Editing a nanobody against nucleoid-associated protein B7Z02_07070

The target is the bacterial nucleoid-associated protein B7Z02_07070: MLKGLGGLGGLGDMSKMMKAAQEMQTRMAALTEEMDRITVTGESGAGLVKAVCTAKGELKSLDIDPSIFQPSEKEVVEDLILAAIKDAQKRAQDRTRQEQQKMMQEMGLPADMKLPF

The starting nanobody, numbered sequentially along its chain, is: QVQLVETGGGLVQPGGSLRLSCTASGFTSRFLISRWVRQAPGKGLEWLSGINYFNGKTTYADSVKGRFTISRDNAKNTLYLQMNSLQPDDTAVYFCAADGYRNHFSSLSSVEADYWGQGTQVTVSS

Predicted starting complex, target first:
Amino acid sequence: MLKGLGGLGGLGDMSKMMKAAQEMQTRMAALTEEMDRITVTGESGAGLVKAVCTAKGELKSLDIDPSIFQPSEKEVVEDLILAAIKDAQKRAQDRTRQEQQKMMQEMGLPADMKLPF
Amino acid sequence: QVQLVETGGGLVQPGGSLRLSCTASGFTSRFLISRWVRQAPGKGLEWLSGINYFNGKTTYADSVKGRFTISRDNAKNTLYLQMNSLQPDDTAVYFCAADGYRNHFSSLSSVEADYWGQGTQVTVSS
């Protein structure tokens, strides 16, 4: 009959950290794959232009209110389109950071841990 | 230099109506959003209504919804506020305010703006 294992504190802690590191690597790979499917929407002009991109920042679509389609408004249209795309890309960066932090919290890791990617 | 000038304020009895106007001058400015904001005696700024210059979308604060109507005449470069069913607590200085089109993330409901008028006094009393 085998009873108890002595001296597990140091080795048990190291094994738990190695398992956590392996799980983090697996979850990070899955998160990176999912970021191509997560979308965010940026907008400008109080809704005159909306831009959709993925969490990686790939632009997927634009929706432009027809009220700004006038030749005399070229500068306005260009400025609003650019602003909506930049807003979408900023939201994508924020979303990626949030998803990475959420994953780290679910794994019980420090919020200030640097990620390898 | 852009200037916004409000007109149409004055003294009115409770239950009465008043129409405010705000004319932009100085040069043709391309606004994105125009707003009406008021300040009652001893109070902070209160946003009332906003309108998108291009698509005409409007919003209203709950305190004035159904009583006040914002509108705009782009040919005259003039913003309007029709105020109906006025009560003593509507007494305030009324400001028009506007954001230029380069203020890309401005909101219809805000007490901050790129341009402000001087204000017009509205007094509601018996």

All structures and outcomes here are computed predictions, not measurements.

1. What happens when the binder changes phenylalanine 54 to tyrosine, arginine 102 to lysine and histidine 104 to tyrosine? The modelled interface improves, and this variant becomes the template, the design on which further edits are made. In CDR2, Tyr54 keeps the ring's contacts with target Leu48, Ile68, Glu73 and Val76 and adds a hydrogen bond to Glu73. In CDR3, Tyr104 keeps a backbone hydrogen bond with target Gly45 and gains a hydrogen bond to target Asp79. These additions may outweigh the loss of Arg102's salt bridges to target Glu75 and Asp79.

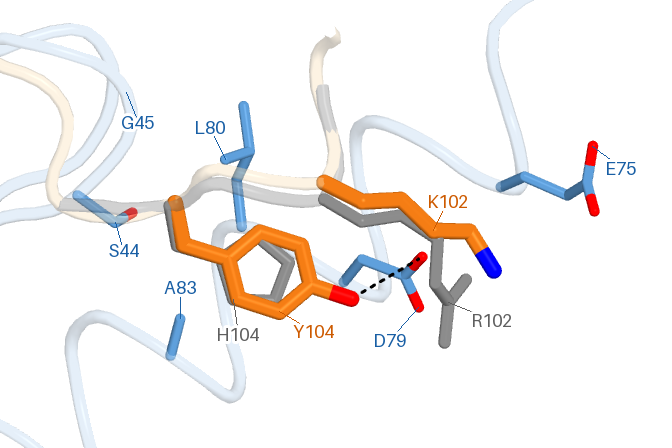
Binder histidine 104 to tyrosine and arginine 102 to lysine, with old side chains gray, new ones orange, and target residues including Gly45, Glu75 and Asp79 blue. These views use one predicted model apiece and draw its polar contacts as dashes; only those that persist from model to model count as bonds in the text.

2. How does the binder fare with asparagine 55 to leucine, serine 106 to leucine and leucine 108 to tryptophan? The predicted loss is large, so the template stays. The variant cannot be placed reliably on the target, leaving its contacts unknown. Leucine cannot reproduce Asn55's side-chain hydrogen bond to target Asp65, and positions 106 and 108, which only grazed target Ala46, may lack room for more bulk.

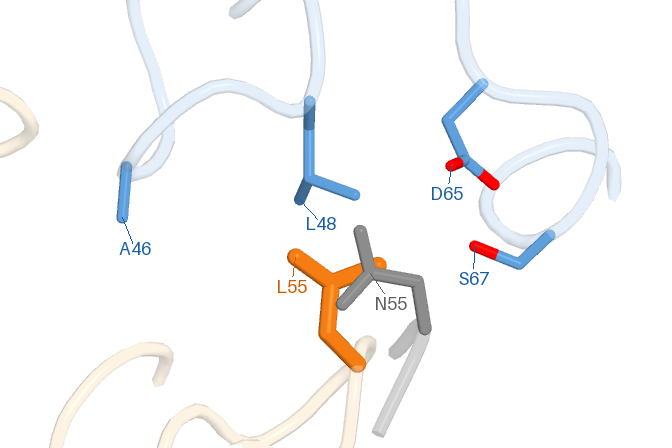
Binder asparagine 55 to leucine, with target Leu48, Asp65 and Ser67.

3. What follows from editing binder asparagine 55 to methionine, tyrosine 104 to valine and phenylalanine 105 to tyrosine? The modelled interface deteriorates, and the edits are dropped. Met55 still touches target Asp65 and Val104 still touches target Asp79, but neither forms the former hydrogen bond. Those losses seem to outweigh a new hydrogen bond from Tyr105 to the backbone of target Ala83 and a salt bridge from binder Lys102 to Asp79.

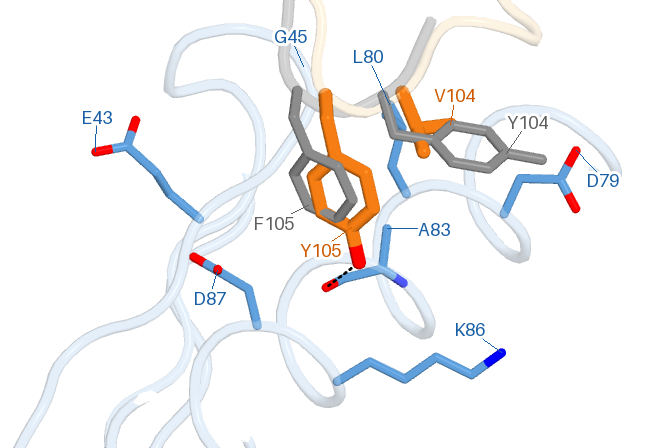
Binder tyrosine 104 to valine and phenylalanine 105 to tyrosine, with target Asp79, Ala83 and Asp87.

4. What if the binder returns tyrosine 54 to phenylalanine and lysine 102 to arginine? This brings a predicted loss, and the template stands. Arg102 forms a salt bridge with target Glu75, but Phe54 rests only on target Leu48 and Ile68, losing Val76 and the hydrogen bond to Glu73. Since binder Tyr104 is present in both designs, the Tyr54 and Lys102 pair appears to have value of its own.

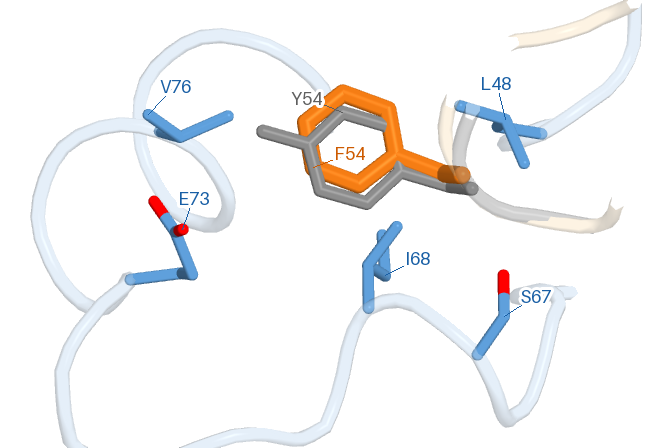
Binder tyrosine 54 to phenylalanine, with target Leu48, Ile68, Glu73 and Val76.

5. What is the effect of phenylalanine 105 to serine and leucine 108 to phenylalanine in the binder's CDR3? The modelled interface deteriorates, so neither is kept. Phe105 lay against target Ser44, Ala83 and Asp87, whereas the small serine makes no lasting contact. Binder Tyr54 also loses touch with target Val76. Phe108 settles against target Ala46, apparently too little to compensate.

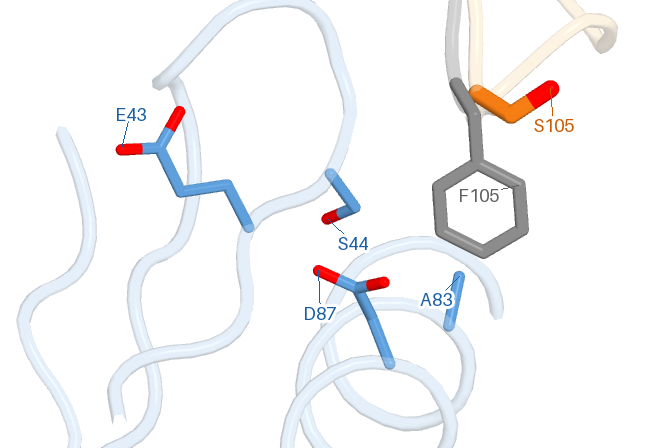
Binder phenylalanine 105 to serine, with target Ser44, Ala83 and Asp87.

6. How do tyrosine 101 to tryptophan, tyrosine 104 to arginine and phenylalanine 105 to valine affect the binder? They give a predicted loss and are discarded. Trp101 covers target Glu75, Val76 and Asp79 but lacks tyrosine's hydrogen bond to Asp79. Arg104 loses the hydrogen bonds to target Gly45 and Asp79 and brings its positive charge near target Lys86, where repulsion is likely. Val105 keeps none of the ring's contacts.

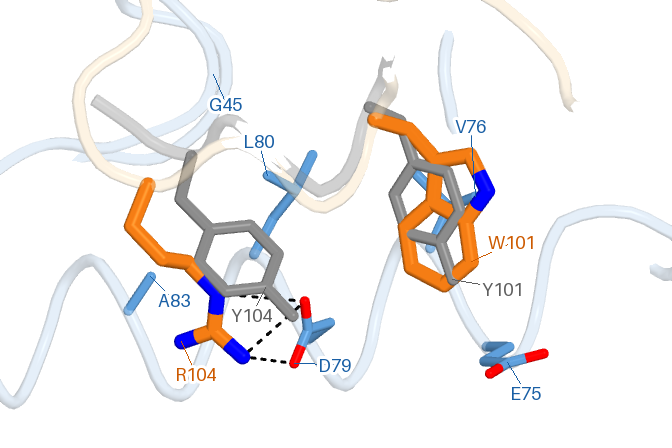
Binder tyrosine 104 to arginine and tyrosine 101 to tryptophan, with target Gly45, Val76, Asp79 and Ala83.

7. What comes of editing binder asparagine 52 to isoleucine and serine 106 to proline? The modelled interface holds about level, and the template is retained. Position 52, in CDR2, trades a hydrogen bond to the backbone of target Gly45 for nonpolar contact with target Ala46, plausibly an even exchange. Pro106 skims Ala46 as serine did. Elsewhere, binder Phe105 reaches target Glu43 while binder Tyr104 loses target Leu80.

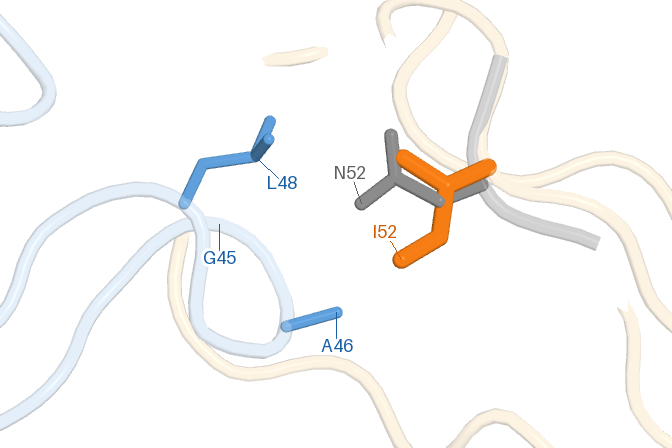
Binder asparagine 52 to isoleucine, with target Gly45, Ala46 and Leu48.

8. What happens with binder arginine 30 to phenylalanine, tyrosine 101 to leucine and tyrosine 104 to alanine? The modelled interface deteriorates sharply, and all are rejected. No dependable arrangement of the complex emerges. In the template, Arg30 of CDR1 forms a salt bridge with target Glu73 and a hydrogen bond to the backbone of target Ser72, while both tyrosines hydrogen-bond to target Asp79. Nonpolar side chains can supply none of these bonds, which may explain the result.

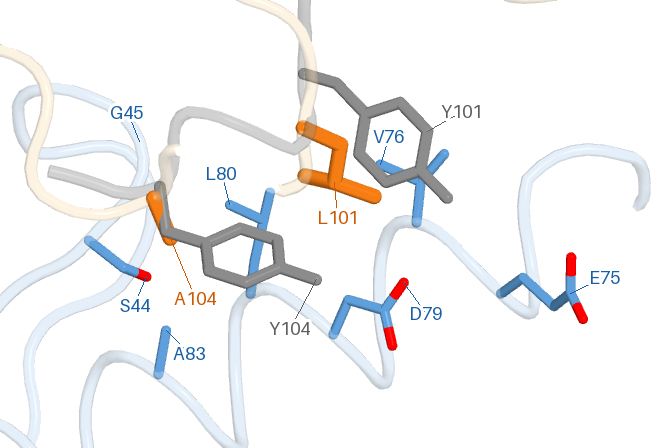
Binder tyrosine 104 to alanine and tyrosine 101 to leucine, with target Val76, Asp79 and Leu80.

9. What if binder asparagine 52 to isoleucine is paired with aspartate 99 to threonine? There is a predicted gain, and both edits enter the template. Ile52 again lies against target Ala46 and Leu48. Position 99 has no persistent target contact before or after, but binder Lys102 gains a salt bridge to target Asp79. Since Ile52 brought no gain alongside Pro106, removing a negative charge facing an acidic site may be what helps, though neither edit is tested alone.

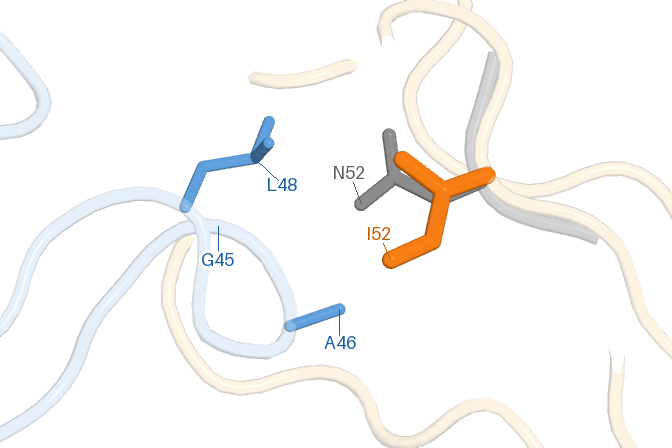
Binder asparagine 52 to isoleucine, beside target Gly45, Ala46 and Leu48.

10. How does the binder respond to leucine 32 to valine and isoleucine 52 to glutamate? A large predicted loss leaves the template as it is. The variant's placement is uncertain, so only the old contacts offer clues. Glutamate would put a charge where isoleucine met the target's nonpolar Ala46 and Leu48, and the shorter Val32 in CDR1 may not reach target Gly45.

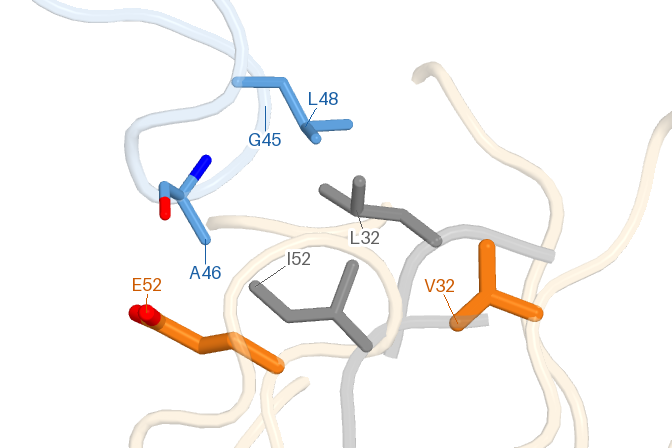
Binder isoleucine 52 to glutamate and leucine 32 to valine, with target Gly45, Ala46 and Leu48.

11. What do phenylalanine 31 to isoleucine and phenylalanine 105 to tyrosine do for the binder? The modelled interface improves, and both are carried forward. Tyr105 stays against target Ala83 and Asp87 and adds a hydrogen bond to the Ala83 backbone, although its contact with target Ser44 and binder Lys102's salt bridge to target Asp79 disappear. The new bond is a plausible cause. Position 31 has no stable target contact in either form, but could act indirectly.

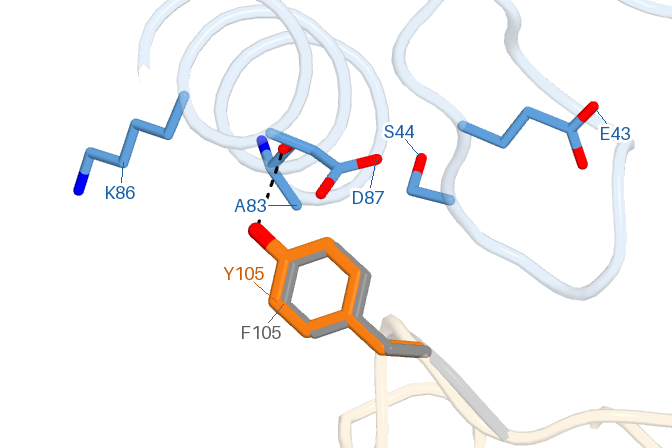
Binder phenylalanine 105 to tyrosine, with target Ser44, Ala83 and Asp87.

12. What results from binder tyrosine 101 to valine, tyrosine 104 to asparagine and serine 106 to valine? The predicted loss is large, and none is kept. Val101 retains target Val76 but loses Asp79. Asn104 merely brushes target Ala83, giving up Asp79, Leu80 and the backbone bond with Gly45, and Val106 makes no lasting contact. Binder Asn55 and Tyr105 also lose some packing, suggesting that the two rings help seat the wider interface.

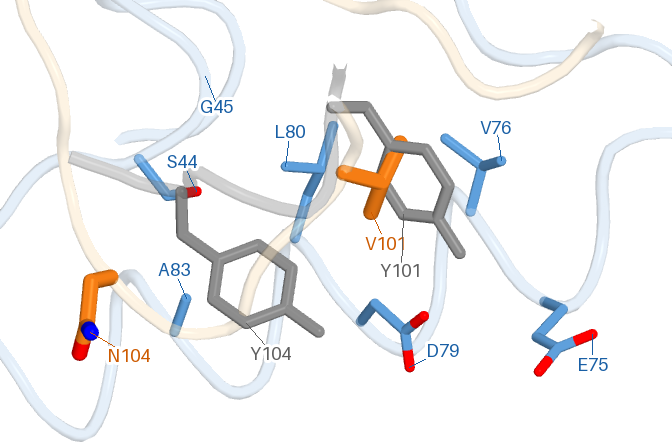
Binder tyrosine 104 to asparagine and tyrosine 101 to valine, with target Gly45, Val76, Asp79 and Ala83.

13. What about binder leucine 32 to histidine with isoleucine 52 to valine? The modelled interface deteriorates, so the template is unchanged. His32 adds a hydrogen bond to the backbone of target Gly45 and touches target Leu48. However, the smaller Val52 no longer reaches target Ala46, and binder Arg30 loses target Val76. The lost packing may matter more than the added bond.

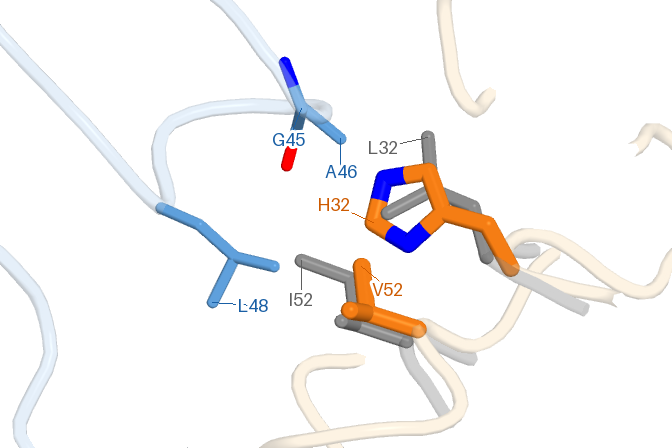
Binder leucine 32 to histidine and isoleucine 52 to valine, with target Gly45, Ala46 and Leu48.

14. How does the binder fare with tyrosine 54 to phenylalanine and tyrosine 105 to glycine? It suffers a large predicted loss, and the template keeps both tyrosines. Phe54 preserves the ring's contacts and adds target Ser67, but cannot hydrogen-bond to target Glu73. Gly105, having no side chain, gives up target Ala83 and Asp87 and may also loosen CDR3. Binder Arg30 again loses target Val76.

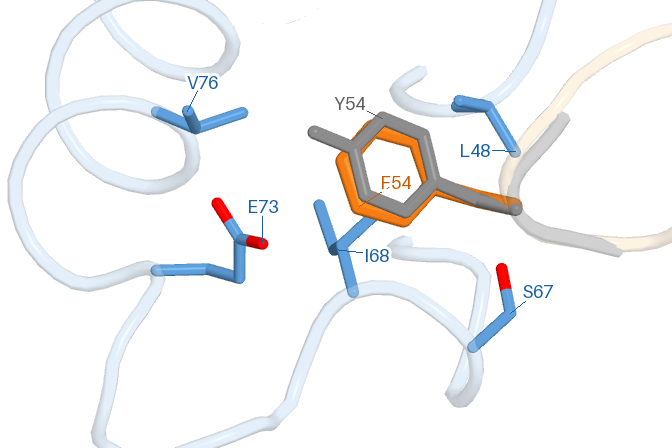
Binder tyrosine 54 to phenylalanine, with target Leu48, Ser67, Ile68 and Glu73.

15. What follows from binder asparagine 55 to tryptophan and tyrosine 101 to valine? The modelled interface deteriorates greatly, and the edits are dropped. The prediction settles on no trustworthy binding position. Both replaced residues hydrogen-bonded to target aspartates, Asn55 to Asp65 and Tyr101 to Asp79. Losing those bonds probably hurts, and tryptophan may also crowd target Leu48.

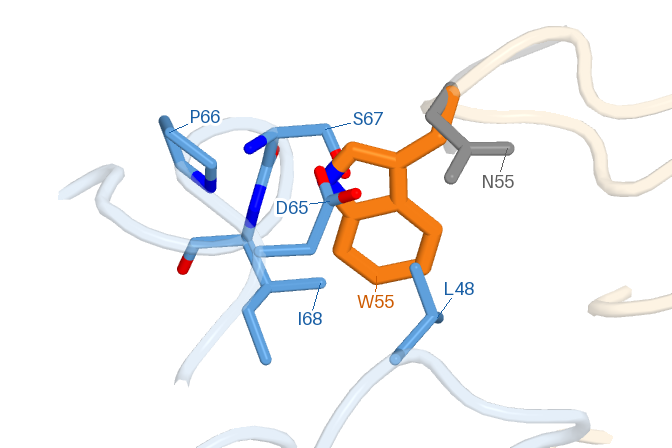
Binder asparagine 55 to tryptophan, overlaid on the template's pose, with target Leu48, Asp65 and Ser67.

16. What if the binder takes arginine 30 to serine and asparagine 55 to serine? The result is a predicted loss, and the template stays. Serine seems too short at both sites: Ser30 loses target Ser72, Glu73 and Val76, while Ser55 only grazes target Leu48, Asp65 and Ser67. Binder Tyr101 also loses its hydrogen bond to target Asp79, though binder Lys102 regains a salt bridge there.

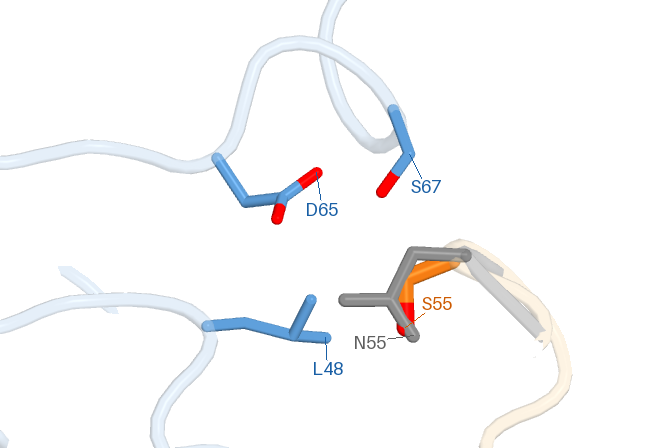
Binder asparagine 55 to serine, with target Leu48, Asp65 and Ser67.

17. What is the effect of binder isoleucine 52 to phenylalanine, asparagine 55 to arginine and tyrosine 104 to asparagine? A large predicted loss rules out the set. The complex is too uncertain for new contacts to be read. Ile52 and Asn55 both sat against target Leu48, so enlarging them together may overfill that space, while Asn104 lacks the ring that covered target Asp79, Leu80 and Ala83.

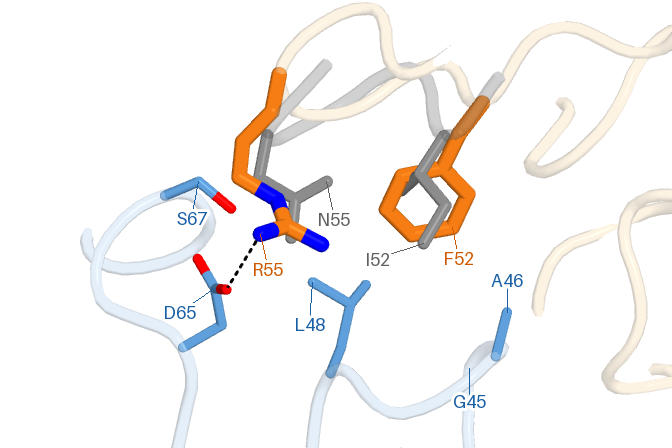
Binder asparagine 55 to arginine and isoleucine 52 to phenylalanine, with target Ala46, Leu48 and Asp65.

18. How does the binder respond to asparagine 55 to phenylalanine, tyrosine 101 to threonine and tyrosine 104 to threonine? The modelled interface deteriorates severely, and the template is retained. No reliable placement is found. Phenylalanine cannot replace the hydrogen bond to target Asp65, and threonines are probably too small to cover the target helix from Val76 to Ala83 as the tyrosines did.

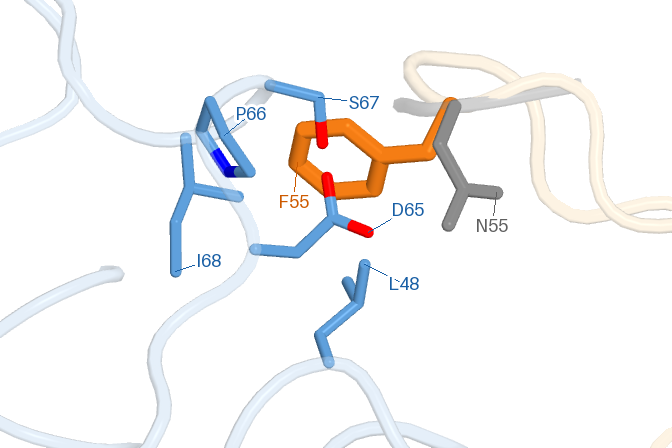
Binder asparagine 55 to phenylalanine, overlaid on the template's pose, with target Leu48, Asp65 and Ile68.

The best design overall is the template from trial 11, which combines the edits of trials 1, 9 and 11 in a confidently modelled interface with a large predicted gain over the start: QVQLVETGGGLVQPGGSLRLSCTASGFTSRILISRWVRQAPGKGLEWLSGIIYYNGKTTYADSVKGRFTISRDNAKNTLYLQMNSLQPDDTAVYFCAATGYKNYYSSLSSVEADYWGQGTQVTVSS

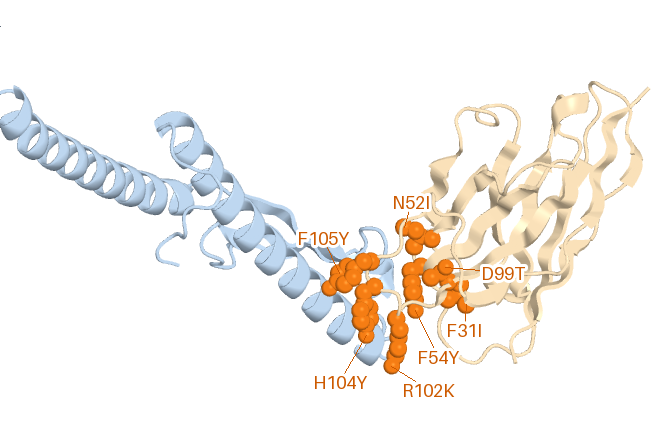
The whole final complex, with the target pale blue, the binder pale orange, and side chains that differ from the start as orange spheres.

Against this target, the predictions favor aromatic side chains that can also hydrogen-bond. Along the target helix, binder Tyr101 meets target Val76 and Asp79, Tyr104 covers target Asp79, Leu80 and Ala83 while its backbone bonds to target Gly45 in a nearby loop, and Tyr105 meets target Ala83 and Asp87. Binder Tyr54 lies on the target's nonpolar Leu48, Ile68 and Val76 and bonds to its Glu73.

Around these rings, the models prefer binder Asn55 as a compact polar partner for target Asp65, Arg30 as a long positive partner for target Glu73, and nonpolar Leu32, Ile33 and Ile52 over the target's Gly45, Ala46 and Leu48 patch, though position 33 is never varied. Binder Lys102 ends up paired with target Glu75, but its salt bridges shift between models and do not track the outcomes. Any benefit from binder Ile31 and Thr99 is probably indirect.

The predictions disfavor variants that shrink the binder's CDR3 rings, drop the hydroxyl at 54, replace Asn55 or Arg30, or put glutamate at 52 or arginine at 104. Because every trial combines edits, these preferences are inferences from recurring patterns, and they suggest adding polar bonds where the existing packing can be preserved.